Interviewer: The target is NADH dehydrogenase subunit E from Rhodobacterales: MRKTMMMAVFMMGLAAPVAANPPLRDVQQIDDALYTVGLANEIRRKCPDISARFFKAISYLRALEDQARELGYSEAEIKAHLESDTEKKRLRARAADEMKAAGYKQNKQGYCALGRAEIAQKTEIGALLRVSR

The starting design is a 63-residue minibinder: QNHLLQEFPSHFELLVPFVRFILSFGIDDDDEEEKEEEEKEMEIATKYIAKILLKELIEKLQQ

Backbone model:
Amino acid sequence: MRKTMMMAVFMMGLAAPVAANPPLRDVQQIDDALYTVGLANEIRRKCPDISARFFKAISYLRALEDQARELGYSEAEIKAHLESDTEKKRLRARAADEMKAAGYKQNKQGYCALGRAEIAQKTEIGALLRVSR
Amino acid sequence: QNHLLQEFPSHFELLVPFVRFILSFGIDDDDEEEKEEEEKEMEIATKYIAKILLKELIEKLQQ
Repeated sequence: MRKTMMMAVFMMGLAAPVAANPPLRDVQQIDDALYTVGLANEIRRKCPDISARFFKAISYLRALEDQARELGYSEAEIKAHLESDTEKKRLRARAADEMKAAGYKQNKQGYCALGRAEIAQKTEIGALLRVSR
Repeated sequence: QNHLLQEFPSHFELLVPFVRFILSFGIDDDDEEEKEEEEKEMEIATKYIAKILLKELIEKLQQ
């Protein structure tokens, strides 16, 4: 005869509570973008043979501001983050750690080698830079 | 809440803080020579920013 046991599986995904907006340092797309522009500028500052693509950098910053605003951050919140010495030092330490892990010393030769690699690999950092004469 | 006003580029109020963040990224606040260099670069960047903003305004007005 028939056996019918249809287990109705109604998975009730418990909705996670909506968290308050996190600090901007915990918003990966914003934090990575600030890291990108900061390290690109250090490459430019330390390597005479590499220059910034100024218009691309401005466009990148406009997009970054728009992203932060779309995520619900106010102008005051964004400005306070950009002016935070603590956040800047944290990102600076990240740059030191990642350069060391990749085998680049934090000297002129290392910044030049990093910059040329980023440009050749067409990374986000490399897209903000070009080899000057 | 006027949507027509939002059609103009209006969000450059943070551009100066963004550029200062970039220019100061690797500068030690205790190093007076680096701070002086940062201010010189900020002056140059501000002039370039002003030229870009003026060009964009002119292009918008000519549409």

Where do they meet?

Designer: Binder helix 1 lies across a hydrophobic patch that includes target L34, V37, L61, L64, I78 and L82, with charged residues around the rim. Helix 2, after a loop, reaches target R44, F54 and R62. However plausible they sound, all structures and outcomes here are computed, not measured.

Interviewer: Binder Q6, in helix 1, has no lasting contact with the target. Does Q6->K impair binding?

Designer: No, predicted binding is left intact. The lysine finds no partner either, and the starting design remains the template, the best design so far.

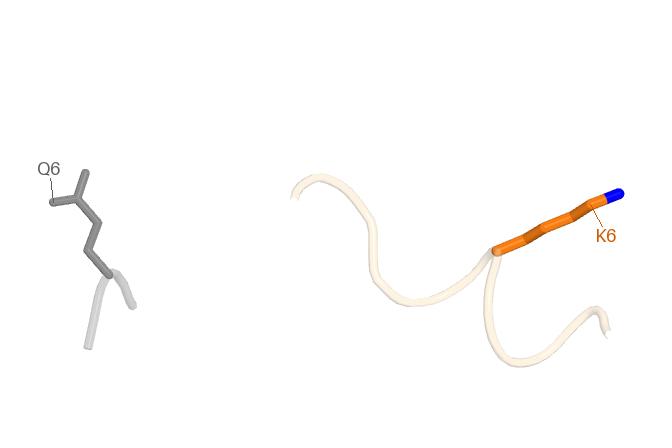
Q6->K, with the old binder overlaid on the new pose, the old side chain gray and the new orange; target residues, blue in close-ups, are too distant to appear. Here and below, any dashes link polar atoms that lie close in one sampled model; the text goes by what most predictions agree on, which may be fewer bonds.

Interviewer: Binder S24 hydrogen-bonds to target K88, and binder E41 forms a salt bridge with target R44. How would binding shift with S24->D + E41->S?

Designer: It is predicted to weaken greatly. The aspartate pairs with K88, but the serine lets go of R44. Losing that helix 2 anchor may outweigh the new bridge, though neither change is tested alone.

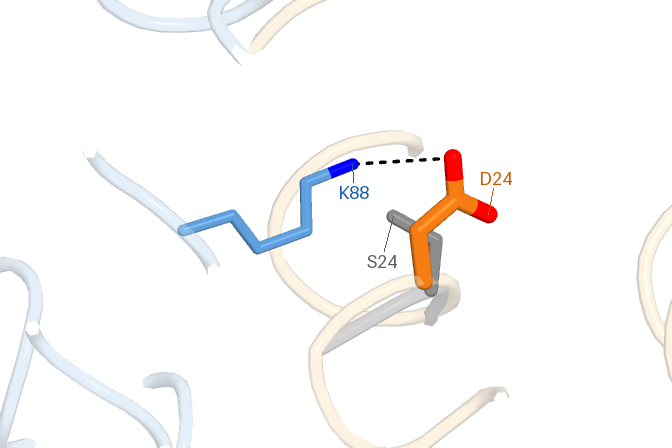
S24->D beside target K88.

Interviewer: Binder P17, within helix 1, rests against target K79. Would P17->T hurt the grip?

Designer: No, the modelled grip improves, and this mutant becomes the template. Threonine touches target K79, L82 and E83, while binder S10, H11 and E13 gain polar contacts with target E75, E65 and K79, respectively. Proline cannot donate a backbone hydrogen bond, so replacing it may help the helix settle.

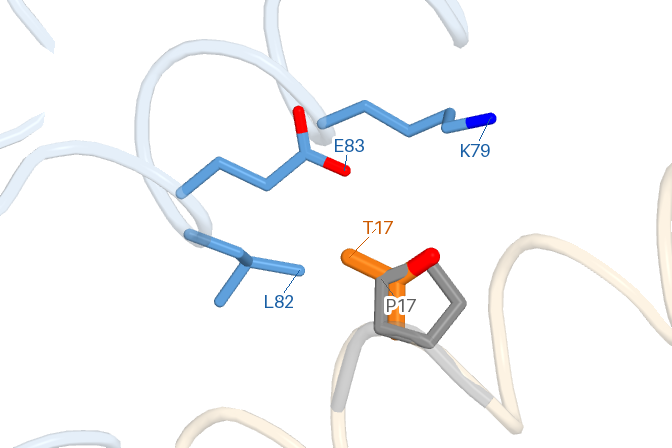
P17->T with target K79, L82 and E83.

Interviewer: Binder E13 pairs with target K79 but lies near E75. Binder F18 sits in the hydrophobic patch, I22 meets target V37, N41 and L61, and the loop's I27 grazes target R45 and R92. Does E13->I + F18->L + I22->V + I27->V impair binding?

Designer: No, it improves predicted binding, and all four changes carry forward. Binder I13 leans on K79, L18 keeps target L61, L64, E65 and L82, V22 retains the old contacts, and V27 makes a backbone hydrogen bond to R92. Relieving repulsion with E75 may help, as may smaller side chains in the patch, but no single change can take the credit.

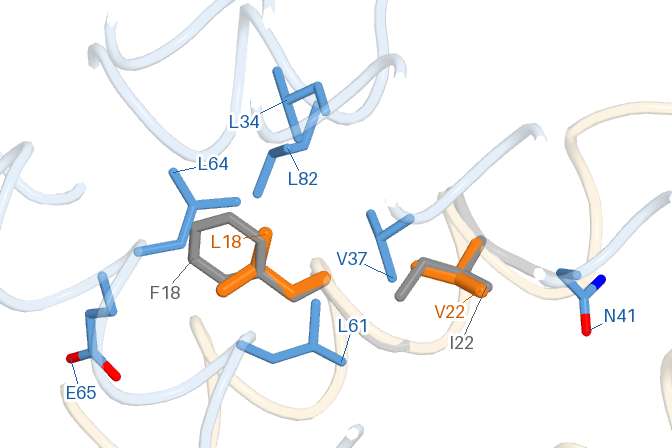
F18->L + I22->V among target L34, V37, N41, L61, L64, E65 and L82.

Interviewer: Binder L18 now holds those four target residues, while L23 only brushes target N41, R44 and R45. How would binding shift with L18->I + L23->N?

Designer: The prediction is a sharp weakening. Isoleucine loses target L64, binder V22 loses target L61, and binder E34 loses its bridge to R45. The asparagine stays peripheral. Branching near the backbone may fit the patch poorly, or asparagine may destabilize the helix.

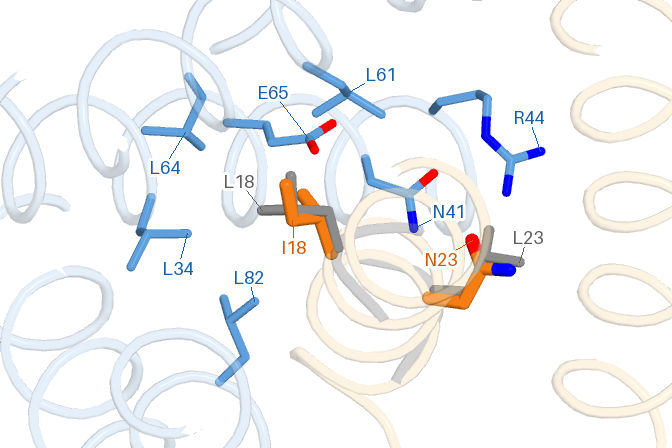
L18->I + L23->N with target residues including N41, R44, L61, L64 and L82.

Interviewer: Binder L14 lies against target E65, E75, I78 and K79, while A50 in helix 2 has no steady partner. Would L14->I + A50->K hurt the grip?

Designer: No, binding is expected to hold steady, and the template stays. Isoleucine keeps all but K79, and the lysine does not engage the target. A similar aliphatic side chain seems adequate at 14.

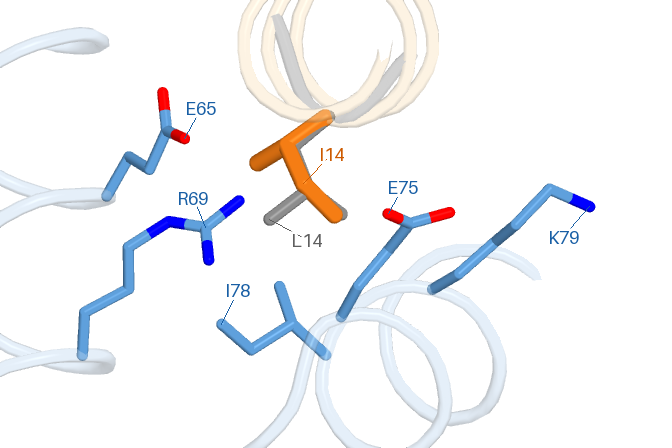
L14->I with target E65, R69, E75, I78 and K79.

Interviewer: Binder K47 also lacks a stable target contact. Does L14->I + K47->A impair binding?

Designer: No, computed binding is about the same, so neither change is kept. This time isoleucine retains all the leucine's partners, and alanine gains none. That supports some tolerance of shape at 14.

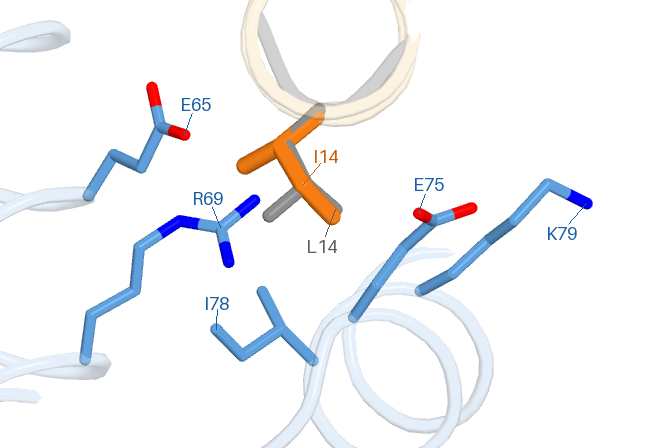
L14->I in this mutant, near target E65, R69, E75, I78 and K79.

Interviewer: Binder V19 skims target I58 and L61, and binder F21 nestles among target L34, L82, K88 and L91. How would binding shift with V19->A + F21->Y?

Designer: It is not predicted to shift much, and the template stands. Tyrosine hydrogen-bonds to the backbone of L34 but gives up L91, while alanine still skims L61. The gains and losses may cancel.

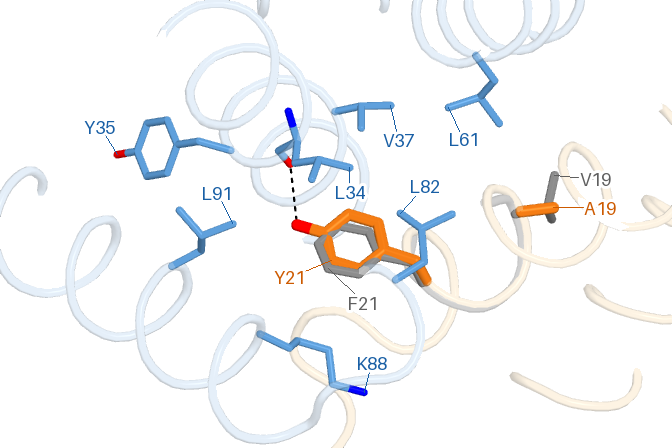
F21->Y + V19->A with target residues including L34, L61, L82, K88 and L91.

Interviewer: Neither Q6 nor P9, early in binder helix 1, holds on to the target. Would Q6->K + P9->L hurt the grip?

Designer: No, the predicted grip improves, and both changes join the template. Neither new side chain makes a steady target contact, although binder Y48 and I49 now meet target I58. Since Q6->K alone is neutral on the starting design, P9->L is the likelier cause, perhaps through a more regular helix.

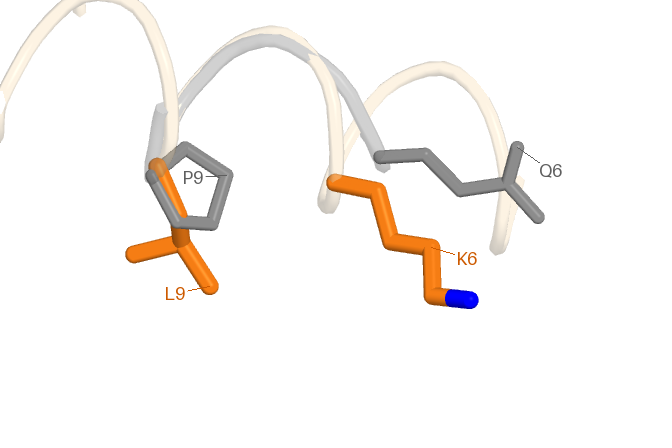
Q6->K + P9->L, with no target residue near enough to draw.

Interviewer: Binder H11 hydrogen-bonds to target E65, S24 to target K88, and the G26 backbone to target E42. Binder L14 still contacts target E65, E75, I78 and K79. Does H11->R + L14->Y + S24->W + G26->Y impair binding?

Designer: Yes, modelled binding is severely impaired. Arginine pairs with target D66 but approaches the positive R62. Binder Y14 trades E75 and K79 for target R69, W24 bonds to K88 only through the backbone, and Y26 lies against E42 and R92 without glycine's hydrogen bond. Bulk and repulsion could both contribute.

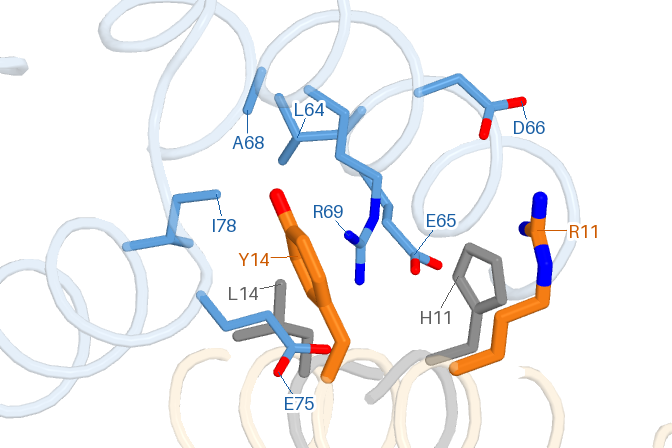
L14->Y + H11->R with target residues including E65, D66, R69, E75 and I78.

Interviewer: Binder T17 touches target K79, L82 and E83. How would binding shift with T17->S?

Designer: Predicted binding hardly moves, and threonine stays. Serine keeps only L82, which suggests that the earlier gain owes more to removing proline than to threonine's extra contacts.

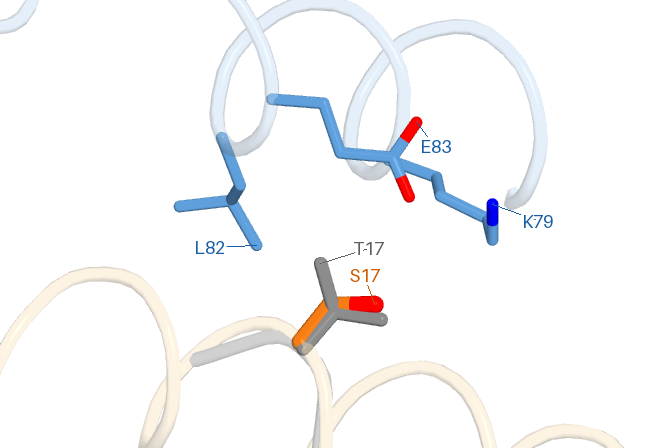
T17->S beside target K79, L82 and E83.

Interviewer: Binder H11 bonds to target E65, and binder L15 rests on target L61 and R62. Would H11->Q + L15->T hurt the grip?

Designer: Yes, binding is expected to weaken. Glutamine only grazes the rim, threonine takes up a hydrogen bond to E65, and binder L18 loses target L64. The replacement bond may not repay the lost hydrophobic packing, though either change could be responsible.

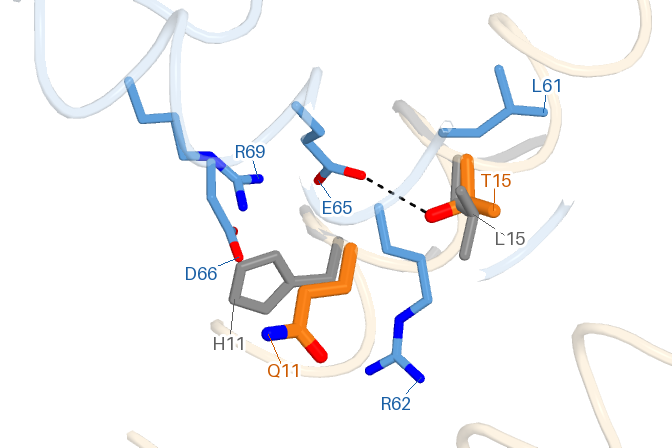
L15->T + H11->Q with target L61, R62, E65, D66 and R69.

Interviewer: Binder T17 lies by target K79, L82 and E83, and binder L23 brushes target N41 and R44. Binder S24 and G26 bond to target K88 and E42. Does T17->D + L23->Q + S24->Q + G26->H impair binding?

Designer: Yes, predicted binding is impaired despite new contacts. Binder H26 hydrogen-bonds to target E42 and R45, Q24 keeps K88, and Q23 stays marginal. Aspartate bridges to K79 but sits near the negative E83, while binder I13 loses K79. Repulsion is one possible cost, and giving up the loop's flexible glycine is another.

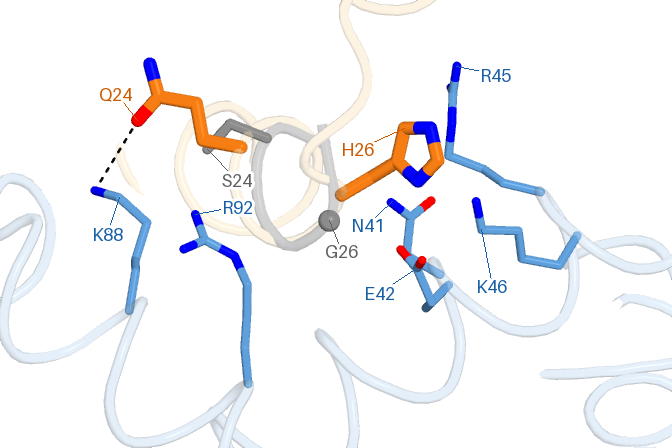
G26->H + S24->Q with target N41, E42, R45, K46, K88 and R92.

Interviewer: In helix 2, binder E34 bridges to target R45 and K46, and I49 touches target I58. With binder H11 bonded to target E65 and L23 at the edge, how would binding shift with H11->F + L23->F + E34->V + I49->V?

Designer: It is predicted to fall steeply. Binder F11 touches E65 but cannot hydrogen-bond to it, and V34 forfeits both salt bridges. F23 remains peripheral and V49 keeps I58. The lost polar pairings are a likely explanation, though the changes are not separated.

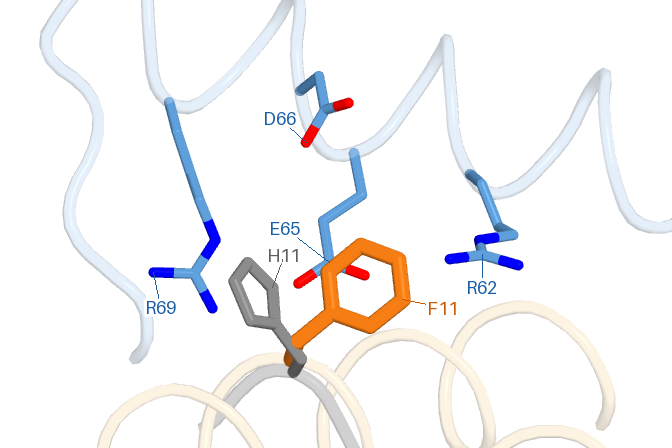
H11->F near target R62, E65, D66 and R69.

Interviewer: Binder Y48, in helix 2, covers target F54, F55 and I58. Would Y48->I hurt the grip?

Designer: No, computed binding holds steady, and the template keeps tyrosine. Isoleucine reaches only F54, so the ring's wider coverage seems dispensable.

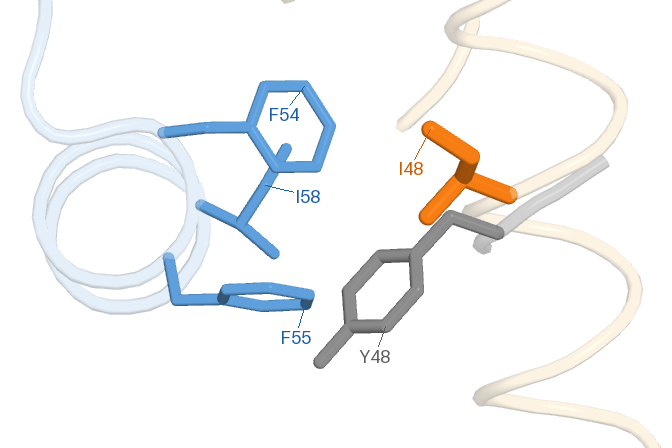
Y48->I against target F54, F55 and I58.

Interviewer: Binder S10 hydrogen-bonds to target R69 and E75. Binder I13 meets target K79, L15 meets target L61 and R62, and T17 meets target K79, L82 and E83. Does S10->D + I13->Y + L15->H + T17->S impair binding?

Designer: Yes, predicted binding is far weaker. Aspartate sits against the acidic E75 without either hydrogen bond, and tyrosine leaves K79. Histidine leaves L61 and bonds to target E65, while binder H11 loses its own bond there. Serine touches L82 and bonds to E83. Since T17->S is tolerated alone, the other changes are the likelier causes.

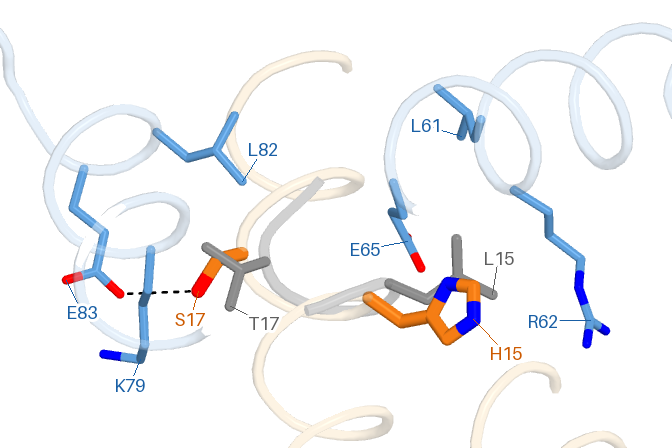
L15->H + T17->S with target L61, R62, E65, K79, L82 and E83.

Interviewer: Which design comes out best?

Designer: The template carrying Q6->K + P9->L + E13->I + P17->T + F18->L + I22->V + I27->V. Its interface is confidently modelled, and its predicted binding is far better than the starting design's: QNHLLKEFLSHFILLVTLVRFVLSFGVDDDDEEEKEEEEKEMEIATKYIAKILLKELIEKLQQ

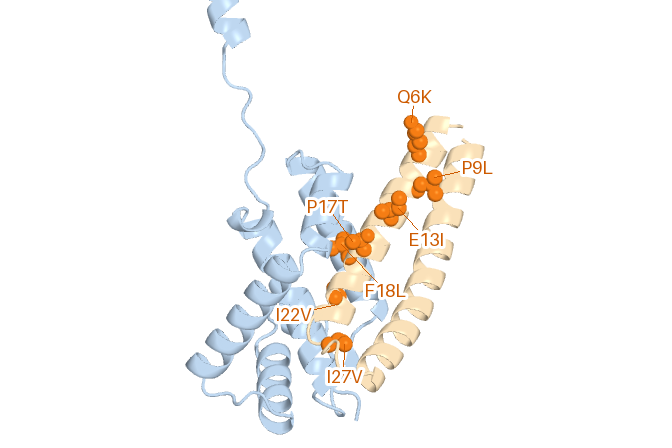
The final complex, with the target pale blue, the binder pale orange and side chains that differ from the start as orange spheres.

Interviewer: So what does this target want from a binder?

Designer: The predictions favor a helix 1 without prolines at 9 and 17, presenting a hydrophobic face: aliphatic side chains at 14, 15, 18 and 22, aromatic rings at 21 and 25, and a small, uncharged threonine or serine at 17. Helix 2 adds hydrophobic contact from 48 and 49, with some latitude at 48.

Around that face, they favor hydrogen bonds from binder S10, H11, S24 and the G26 backbone, with binder E34, E41 and E56 facing the target's basic residues. They lean against polar residues at 15, acids near target E75 or E83, several bulky additions to the rim, and giving up helix 2's salt bridges. Those cautions come from combined changes, so each is an inference.